# Side-chain swaps in a nanobody against a META domain protein

The starting design is a 115-residue nanobody (VHH) modelled against a META domain-containing protein from Aestuariicella. Every structure and outcome here is a computational prediction, untested by experiment.

Target: MARQIIPTTCLLALVLGGGCTMKDDAQSAQTLSGVWHVDYIEGRGVIDNSPAHYQFHADNQLSGHATCNQFSGAYSVEQGEITIGELATTRKMCPPALMEQEQRLLEALKRVKRWKTDNGLMYLFDANGAELFRGGPWNK

Starting binder: QVQLQESGGGLVQAGGSLRLSCAASGSVISSGDTTWYRQAPGKQREWVATMTDDGQTLYASSVEGRFTLSRDNAKNTVYLQMNSLKPEDTAVYYCNLWIGRDMYWGQGTQVTVSS

The predicted pose of the binder on its target:
């Protein structure tokens, strides 16, 4: 008995190439929602027990913890691309290691353009596809 | 061992007001950042407002202008004054305190806003 399960549409998309790029543009904004720890910033691991996290809210608000200070701002998503607006922050002073990590986080956050979830992790990328953030869900 | 207890929730008509309290055991409320989150049934927990250890505040746009944080260090308590309440403010409200490497949660208090 032969069961015909042929991914013919996938092969056609590969031949045209354009199909693969259109699939990337179809990412749902709903997969962006949730509270995510920041575990890596541009490939560097965060400090031990870092409080850094972010949340993209359904009402186009972004909020989070940048290591020392809290932040908030607006975001929008069009055709699978995130645009993050200006960020408001608190202005606490913390030890230099925390301030350094915070600066890296806030600077990278302004460059975020795309996202992907994979195996329960959130990845955020710049316009060139370079990884800016990686982290797991905030379960606590 | 820090414990947090929220209070002040209840049932209120739209347009009404409630004041939530987050009381910490010990004298630690000003040693960290206090954040209010809320969670409606079937939805993810969402951020509401944060007060830093030195008293700076940030608010979600959905509550800015209606909700106000304050703190009484002598009572080891952070308050969330909620005015002009709307049915969409209905949720369990959770207090969170972050001190250094440690994070503490309260048990939550129910706020229900009827139309």
């Amino acid at each position: 008995m032969a069961r015909q399960i042929i991914p013919t549409t996938c092969l056609l998309a590969l031949v045209l190439g354009g199909g693969c790029t259109m699939k990337d543009d179809a990412q749902s904004a709903q997969t962006l929602s949730g509270v995510w720890h920041v575990d890596y910033i541009e490939g560097r691991g965060v400090i031990d027990n870092s409080p850094a996290h972010y949340q993209f809210h359904a009402d186009n608000q972004l909020s989070g913890h940048a290591t020392c200070n809290q932040f908030s701002g607006a975001y929008s998503v069009e055709q699978g691309e995130i645009t993050i607006g200006e960020l408001a922050t608190t202005r606490k002073m913390c030890p230099p290691a925390l301030m350094e990590q915070e600066q890296r986080l806030l600077e990278a956050l302004k460059r975020v353009k795309r996202w992907k979830t994979d195996n329960g992790l959130m990845y955020l990328f710049d316009a060139n596809g370079a990884e800016l953030f990686r982290g797991g869900p905030w379960n606590k | 061992q820090v414990q947090l207890q929220e209070s002040g929730g209840g049932l209120v008509q739209a347009g009404g007001s409630l004041r939530l309290s987050c009381a910490a055991s010990g004298s630690v409320i000003s040693s960290g950042d206090t954040t209010w989150y809320r969670q409606a049934p079937g939805k993810q927990r969402e951020w509401v407002a944060t007060m830093t250890d030195d008293g700076q505040t940030l608010y979600a746009s959905s509550v800015e202008g209606r909700f106000t944080l304050s703190r009484d260090n002598a009572k080891n308590t952070v308050y969330l004054q909620m005015n002009s309440l709307k049915p969409e403010d209905t949720a369990v409200y959770y207090c969170n305190l972050w001190i250094g490497r440690d994070m503490y949660w309260g048990q939550g208090t129910q706020v229900t806003v009827s139309s």

Numbering is sequential along each chain, without an antibody scheme. The binder's CDR2 lies against target Gln70, in a strand, and the loop from Ala88 to Lys92. Binder Asp33 and Asp53 form salt bridges with target Lys92. The framework meets target strands at Gln55, Ser63 and Ser72, while CDR3 touches target loop residues Asn49, Pro51, Trp138 and Lys140.

Each variant carries swaps in the binder and is compared with the baseline, the best design so far.

## Variant 1

Q: Binder Thr52, in CDR2, rests against target Thr90 and Lys92. Does p.Thr52Leu cost any binding?

A: Yes, a large loss is predicted, and no reliable pose emerges. Leucine branches farther from the backbone than threonine and may fit poorly here.

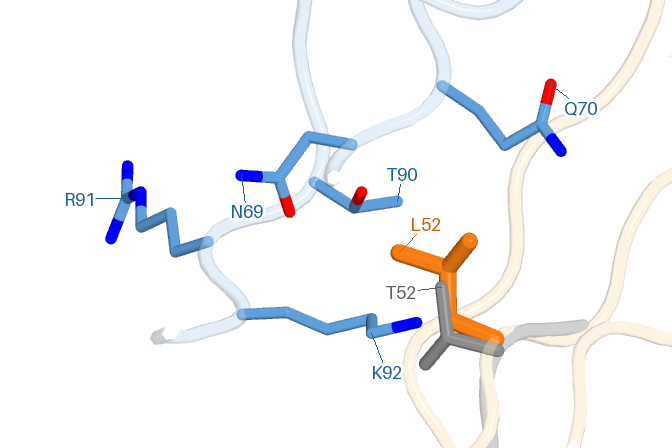
The p.Thr52Leu swap overlaid on the earlier pose near target Thr90 and Lys92, with the old side chain gray, the new one orange and target residues blue. These views use one predicted model apiece and draw its polar contacts as dashes; some don't hold up in repeat predictions, and the text doesn't count them.

## Variant 2

Q: Does p.Thr52Met, beside the same target residues, make a weaker binder?

A: Yes, far weaker in prediction, with no dependable placement. A long, flexible chain may lack the compact shape this spot needs.

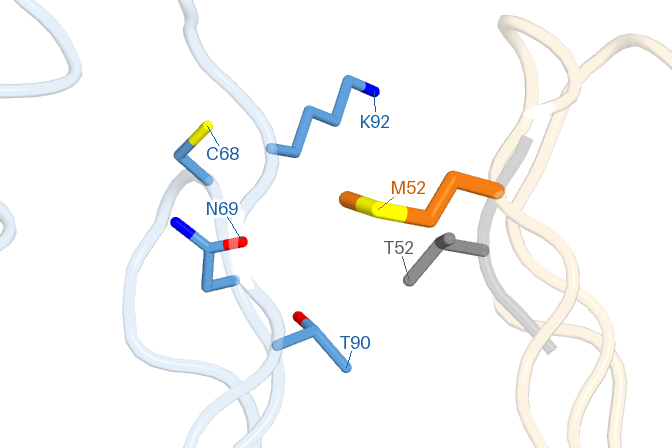
The p.Thr52Met swap near target Thr90 and Lys92.

## Variant 3

Q: How does p.Thr52Ile, again facing target Thr90 and Lys92, change affinity?

A: It probably raises it, and this becomes the baseline. Ile52 keeps both contacts and adds target Gln70, while binder Trp47 gains target His57. Isoleucine and threonine both branch at the beta carbon, which may be the shape required.

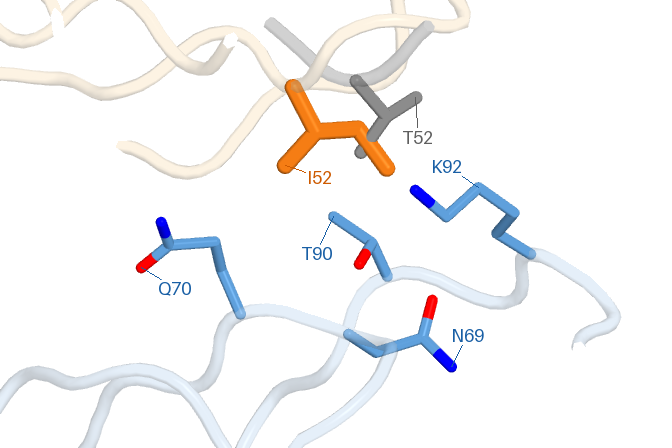
The p.Thr52Ile swap near target Gln70, Thr90 and Lys92.

## Variant 4

Q: Binder Met103, in CDR3, leans on target Lys140. How does p.Met103Phe affect the bound state?

A: It is predicted to be greatly destabilised, and the pose becomes uncertain. A rigid ring may be unable to settle where methionine bends to fit.

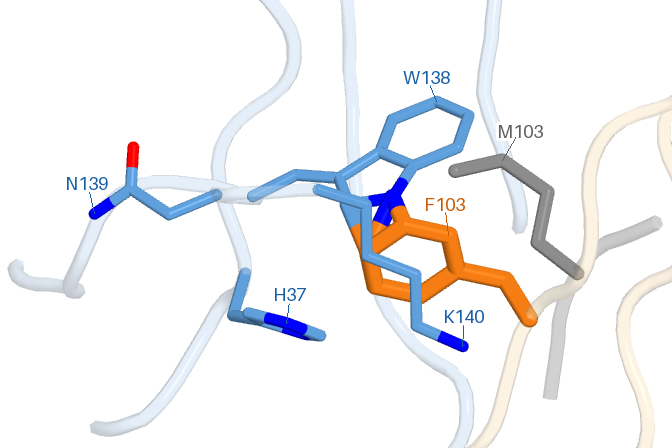
The p.Met103Phe swap near target Trp138 and Lys140.

## Variant 5

Q: Binder Gln56, in CDR2, touches target Thr90 and Arg91 and hydrogen-bonds to the Arg91 backbone. Would p.Gln56Asn be a gain or a loss?

A: A large predicted loss, with no trustworthy pose. Asparagine keeps the amide but is one carbon shorter, probably too short to reach that backbone.

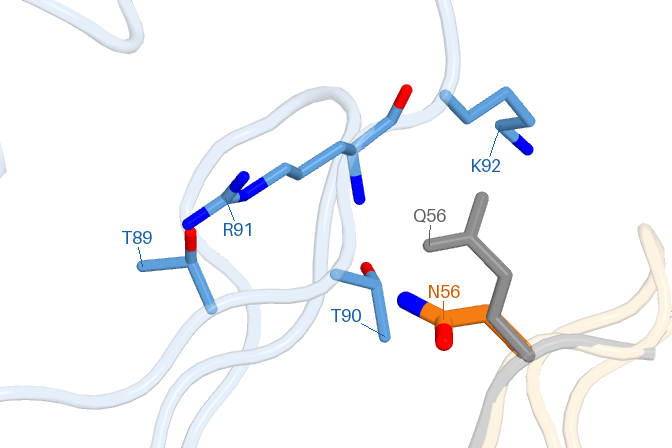
The p.Gln56Asn swap overlaid on the earlier pose near target Thr90 and Arg91.

## Variant 6

Q: Binder Ile52 touches target Gln70, Thr90 and Lys92. Binder Arg101, in CDR3, touches target Asn49 and Trp138 and hydrogen-bonds to the Ser50 backbone. Does p.Ile52Thr/p.Arg101Leu cost any binding?

A: No, binding is predicted to improve, and this becomes the baseline. The pose shifts: Leu101 settles on target Pro51, Thr52 keeps Thr90 and Lys92, and binder Asp33 trades target Gln70 for a salt bridge with Lys92. With Thr52 restored, only Leu101 differs from the start, so it accounts for the gain over that design. Its nonpolar side chain probably suits the proline ring.

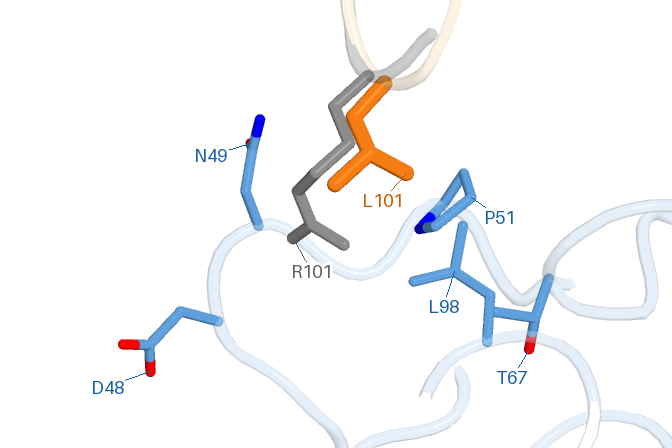
The p.Arg101Leu swap near target Asn49 and Pro51, with the old binder overlaid on the new pose.

## Variant 7

Q: Binder Gln56 bonds to the target Arg91 backbone, and nearby Leu58 lies against target Gln70, Phe71, Ala88 and Thr90. Does p.Gln56Tyr/p.Leu58Trp weaken the binder?

A: Yes, severely in prediction, leaving no credible pose. The larger rings may crowd the target loop, though neither swap can be blamed individually.

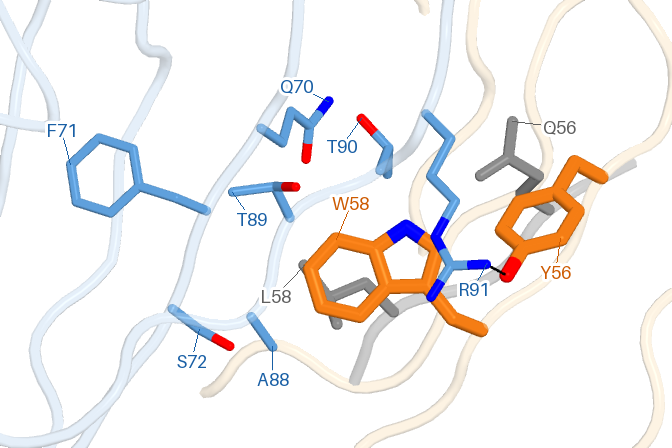
The p.Gln56Tyr/p.Leu58Trp swaps near target Gln70, Ala88, Thr90 and Arg91.

## Variant 8

Q: How does p.Gln56Glu change affinity, at the binder position bonded to the target Arg91 backbone?

A: It probably leaves it about unchanged, so the baseline keeps Gln56. Glu56 retains the hydrogen bond and touches target Thr90 and Arg91. Matching glutamine's length and offering an oxygen acceptor seem sufficient.

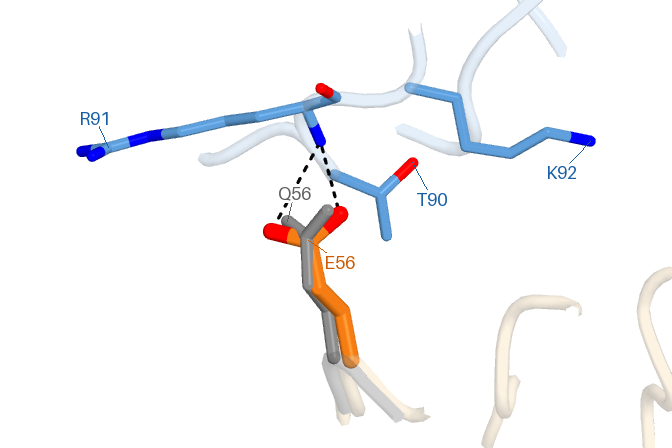
The p.Gln56Glu swap near target Thr90 and Arg91.

## Variant 9

Q: Binder Gln56 holds target Arg91, while Tyr59, also in CDR2, only grazes target Ser72. How does p.Gln56Leu/p.Tyr59Arg affect the bound state?

A: Strong destabilisation is predicted, with no reliable pose. Leucine's side chain cannot hydrogen-bond, a plausible cause, though Arg59 may contribute.

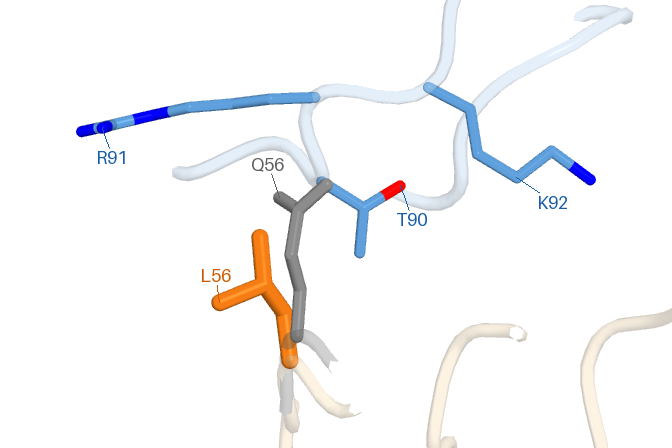
The p.Gln56Leu swap near target Thr90 and Arg91.

## Variant 10

Q: Binder Asp53, in CDR2, makes only faint contact with target Lys92 in this baseline. Would p.Asp53Lys be a gain or a loss?

A: A heavy predicted loss, and the binder cannot be placed with confidence. The new positive charge probably repels Lys92.

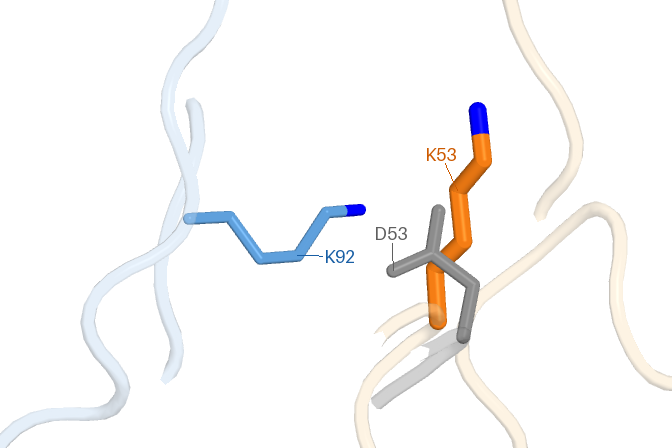
The p.Asp53Lys swap overlaid on the earlier pose near target Lys92.

## Variant 11

Q: Does p.Gln56Val, replacing the binder's hydrogen-bond partner for target Arg91, cost any binding?

A: Yes, much binding is predicted to be lost. Val56 hardly reaches Arg91. Binder Thr35 gains a hydrogen bond to target Gln70, but binder Trp47 loses Gln70 and Thr52 loses target Lys92. Valine seems too short and nonpolar to hold the loop.

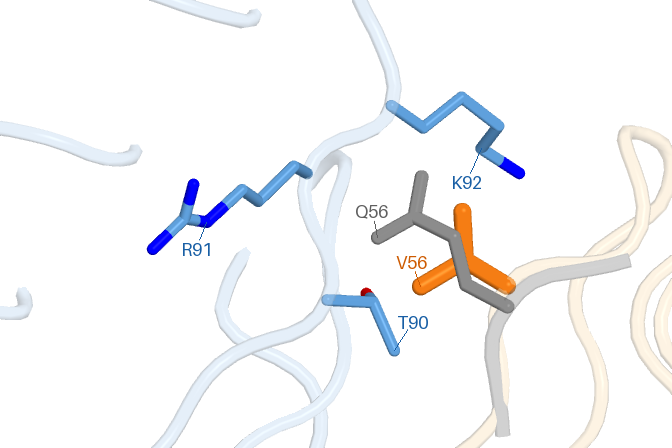
The p.Gln56Val swap near target Arg91 and Lys92.

## Variant 12

Q: Binder Asp53 brushes target Lys92, and Leu58 sits against target Gln70, Phe71, Ala88 and Thr90. Does p.Asp53Trp/p.Leu58Phe make a weaker binder?

A: Yes, a much weaker one is predicted, without a convincing pose. Either ring could be too bulky.

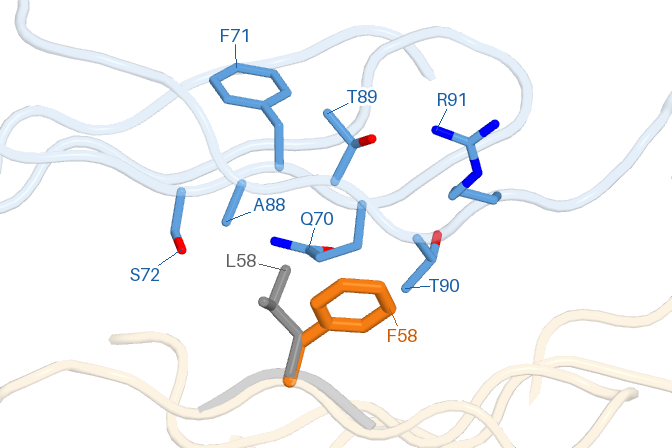
The p.Leu58Phe swap overlaid on the earlier pose near target Gln70, Ala88 and Thr90.

## Variant 13

Q: How does p.Asp53Glu/p.Leu58Phe, facing those same target residues, change affinity?

A: It probably lowers it sharply, and the pose is again unresolved. Glutamate preserves the charge at binder position 53, so suspicion falls on Phe58, without proof.

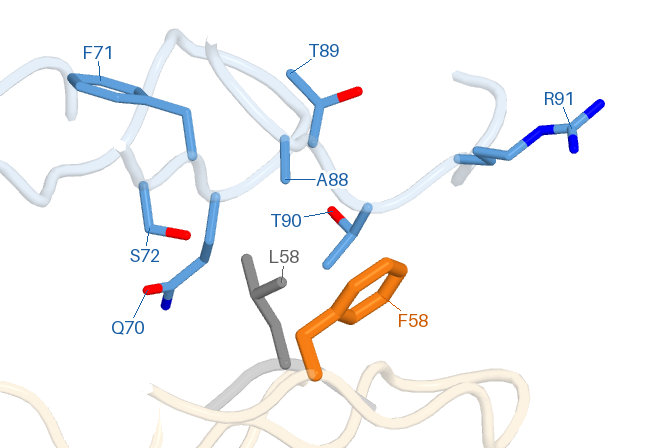
The p.Leu58Phe swap near target Gln70, Phe71 and Thr90.

## Variant 14

Q: Binder Leu101 rests on target Pro51. How does p.Leu101Ile affect the bound state?

A: It is predicted to be much less stable. Ile101 still touches Pro51, so the contacts do not explain the drop.

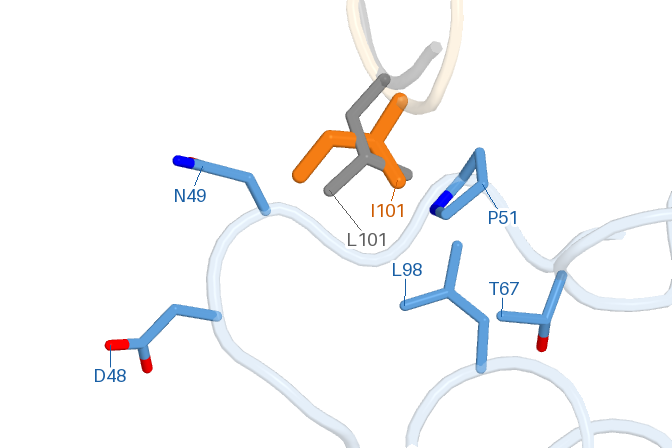
The p.Leu101Ile swap near target Pro51.

## Variant 15

Q: Binder Gln56 bonds to target Arg91, and Leu58 lies between target Gln70 and Thr90. Would p.Gln56Gly/p.Leu58Phe be a gain or a loss?

A: A large predicted loss, with no dependable pose. Glycine removes the hydrogen-bonding side chain and phenylalanine adds bulk; either could be responsible.

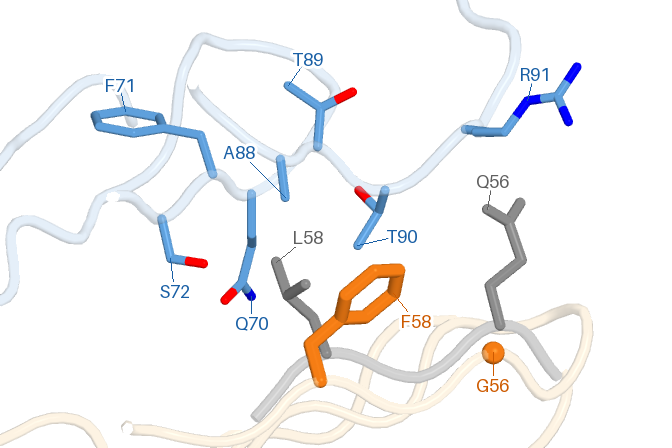
The p.Gln56Gly/p.Leu58Phe swaps near target Gln70, Thr90 and Arg91.

## Variant 16

Q: In CDR2, binder Thr50 touches target Gln70, and Asp53 skims target Lys92. Does p.Thr50Ile/p.Asp53Tyr cost any binding?

A: No, a gain is predicted, and this becomes the baseline. Ile50 spans target Gln70 and Thr90, and Tyr53 lies against Lys92. Binder Thr35 and Trp47 now hydrogen-bond to Gln70, while binder Gln44 loses target Gly34. Isoleucine may fill a gap, and tyrosine may cover the lysine's carbon chain, but their contributions cannot be separated.

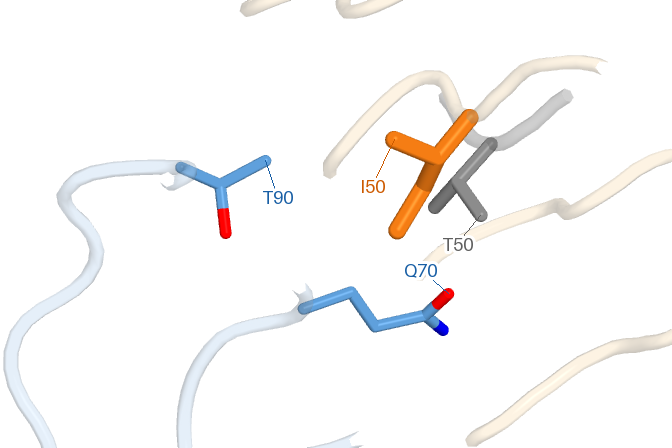
The p.Thr50Ile swap near target Gln70 and Thr90.

## Variant 17

Q: Binder Ile50 contacts target Gln70 and Thr90. Does p.Ile50Leu weaken the binder?

A: Yes, greatly in prediction. Leu50 keeps Gln70 but loses Thr90, and binder Trp47 loses its hydrogen bond to Gln70. New bonds from binder Gln44 to the target backbone at Gly34 and Phe56 apparently do not compensate. Beta branching, shared by threonine and isoleucine, may matter here too.

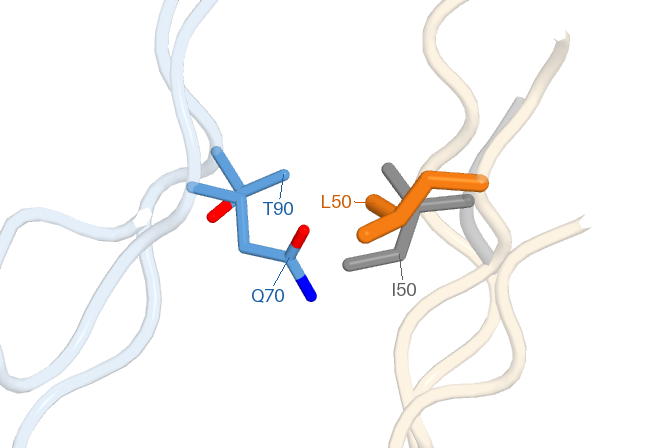
The p.Ile50Leu swap near target Gln70 and Thr90.

## The final design

Variant 16 is the best overall, carrying p.Thr50Ile/p.Asp53Tyr/p.Arg101Leu relative to the start. It is predicted to bind far better than the starting design, with a confidently modelled interface.

Final binder: QVQLQESGGGLVQAGGSLRLSCAASGSVISSGDTTWYRQAPGKQREWVAIMTYDGQTLYASSVEGRFTLSRDNAKNTVYLQMNSLKPEDTAVYYCNLWIGLDMYWGQGTQVTVSS

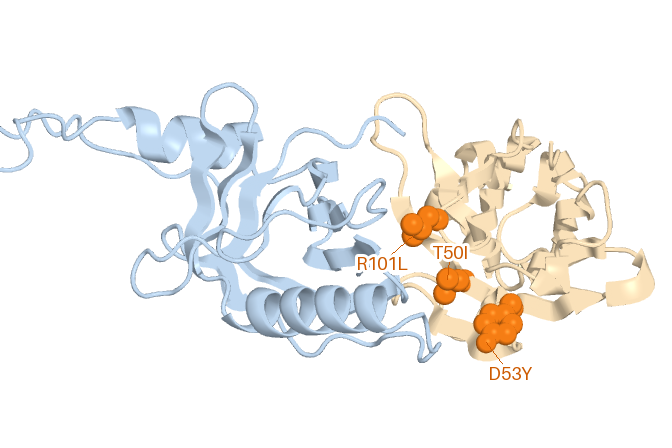
The final complex, with the target pale blue, the binder pale orange and the side chains that differ from the start as orange spheres.

## What this target wants

Against target Gln70 and the Ala88 to Lys92 loop, the predictions favor beta-branched side chains: isoleucine at binder position 50, and threonine or isoleucine at 52. The target Arg91 backbone calls for glutamine or glutamate at binder position 56. Target Lys92 is met by binder Asp33's salt bridge and by Tyr53, and target Gln70 by hydrogen bonds from binder Thr35 and Trp47. In CDR3, the favored arrangement puts Leu101 on target Pro51 and Met103 on target Trp138 and Lys140, with the unchanged Trp98 contacting target Pro51, His65 and Trp138.

In the binder, the predictions argue against leucine at 50, leucine or methionine at 52, lysine at 53, shorter or nonpolar side chains at 56, isoleucine at 101 and phenylalanine at 103. They also favor keeping Leu58, although its aromatic replacements were only tried alongside other swaps.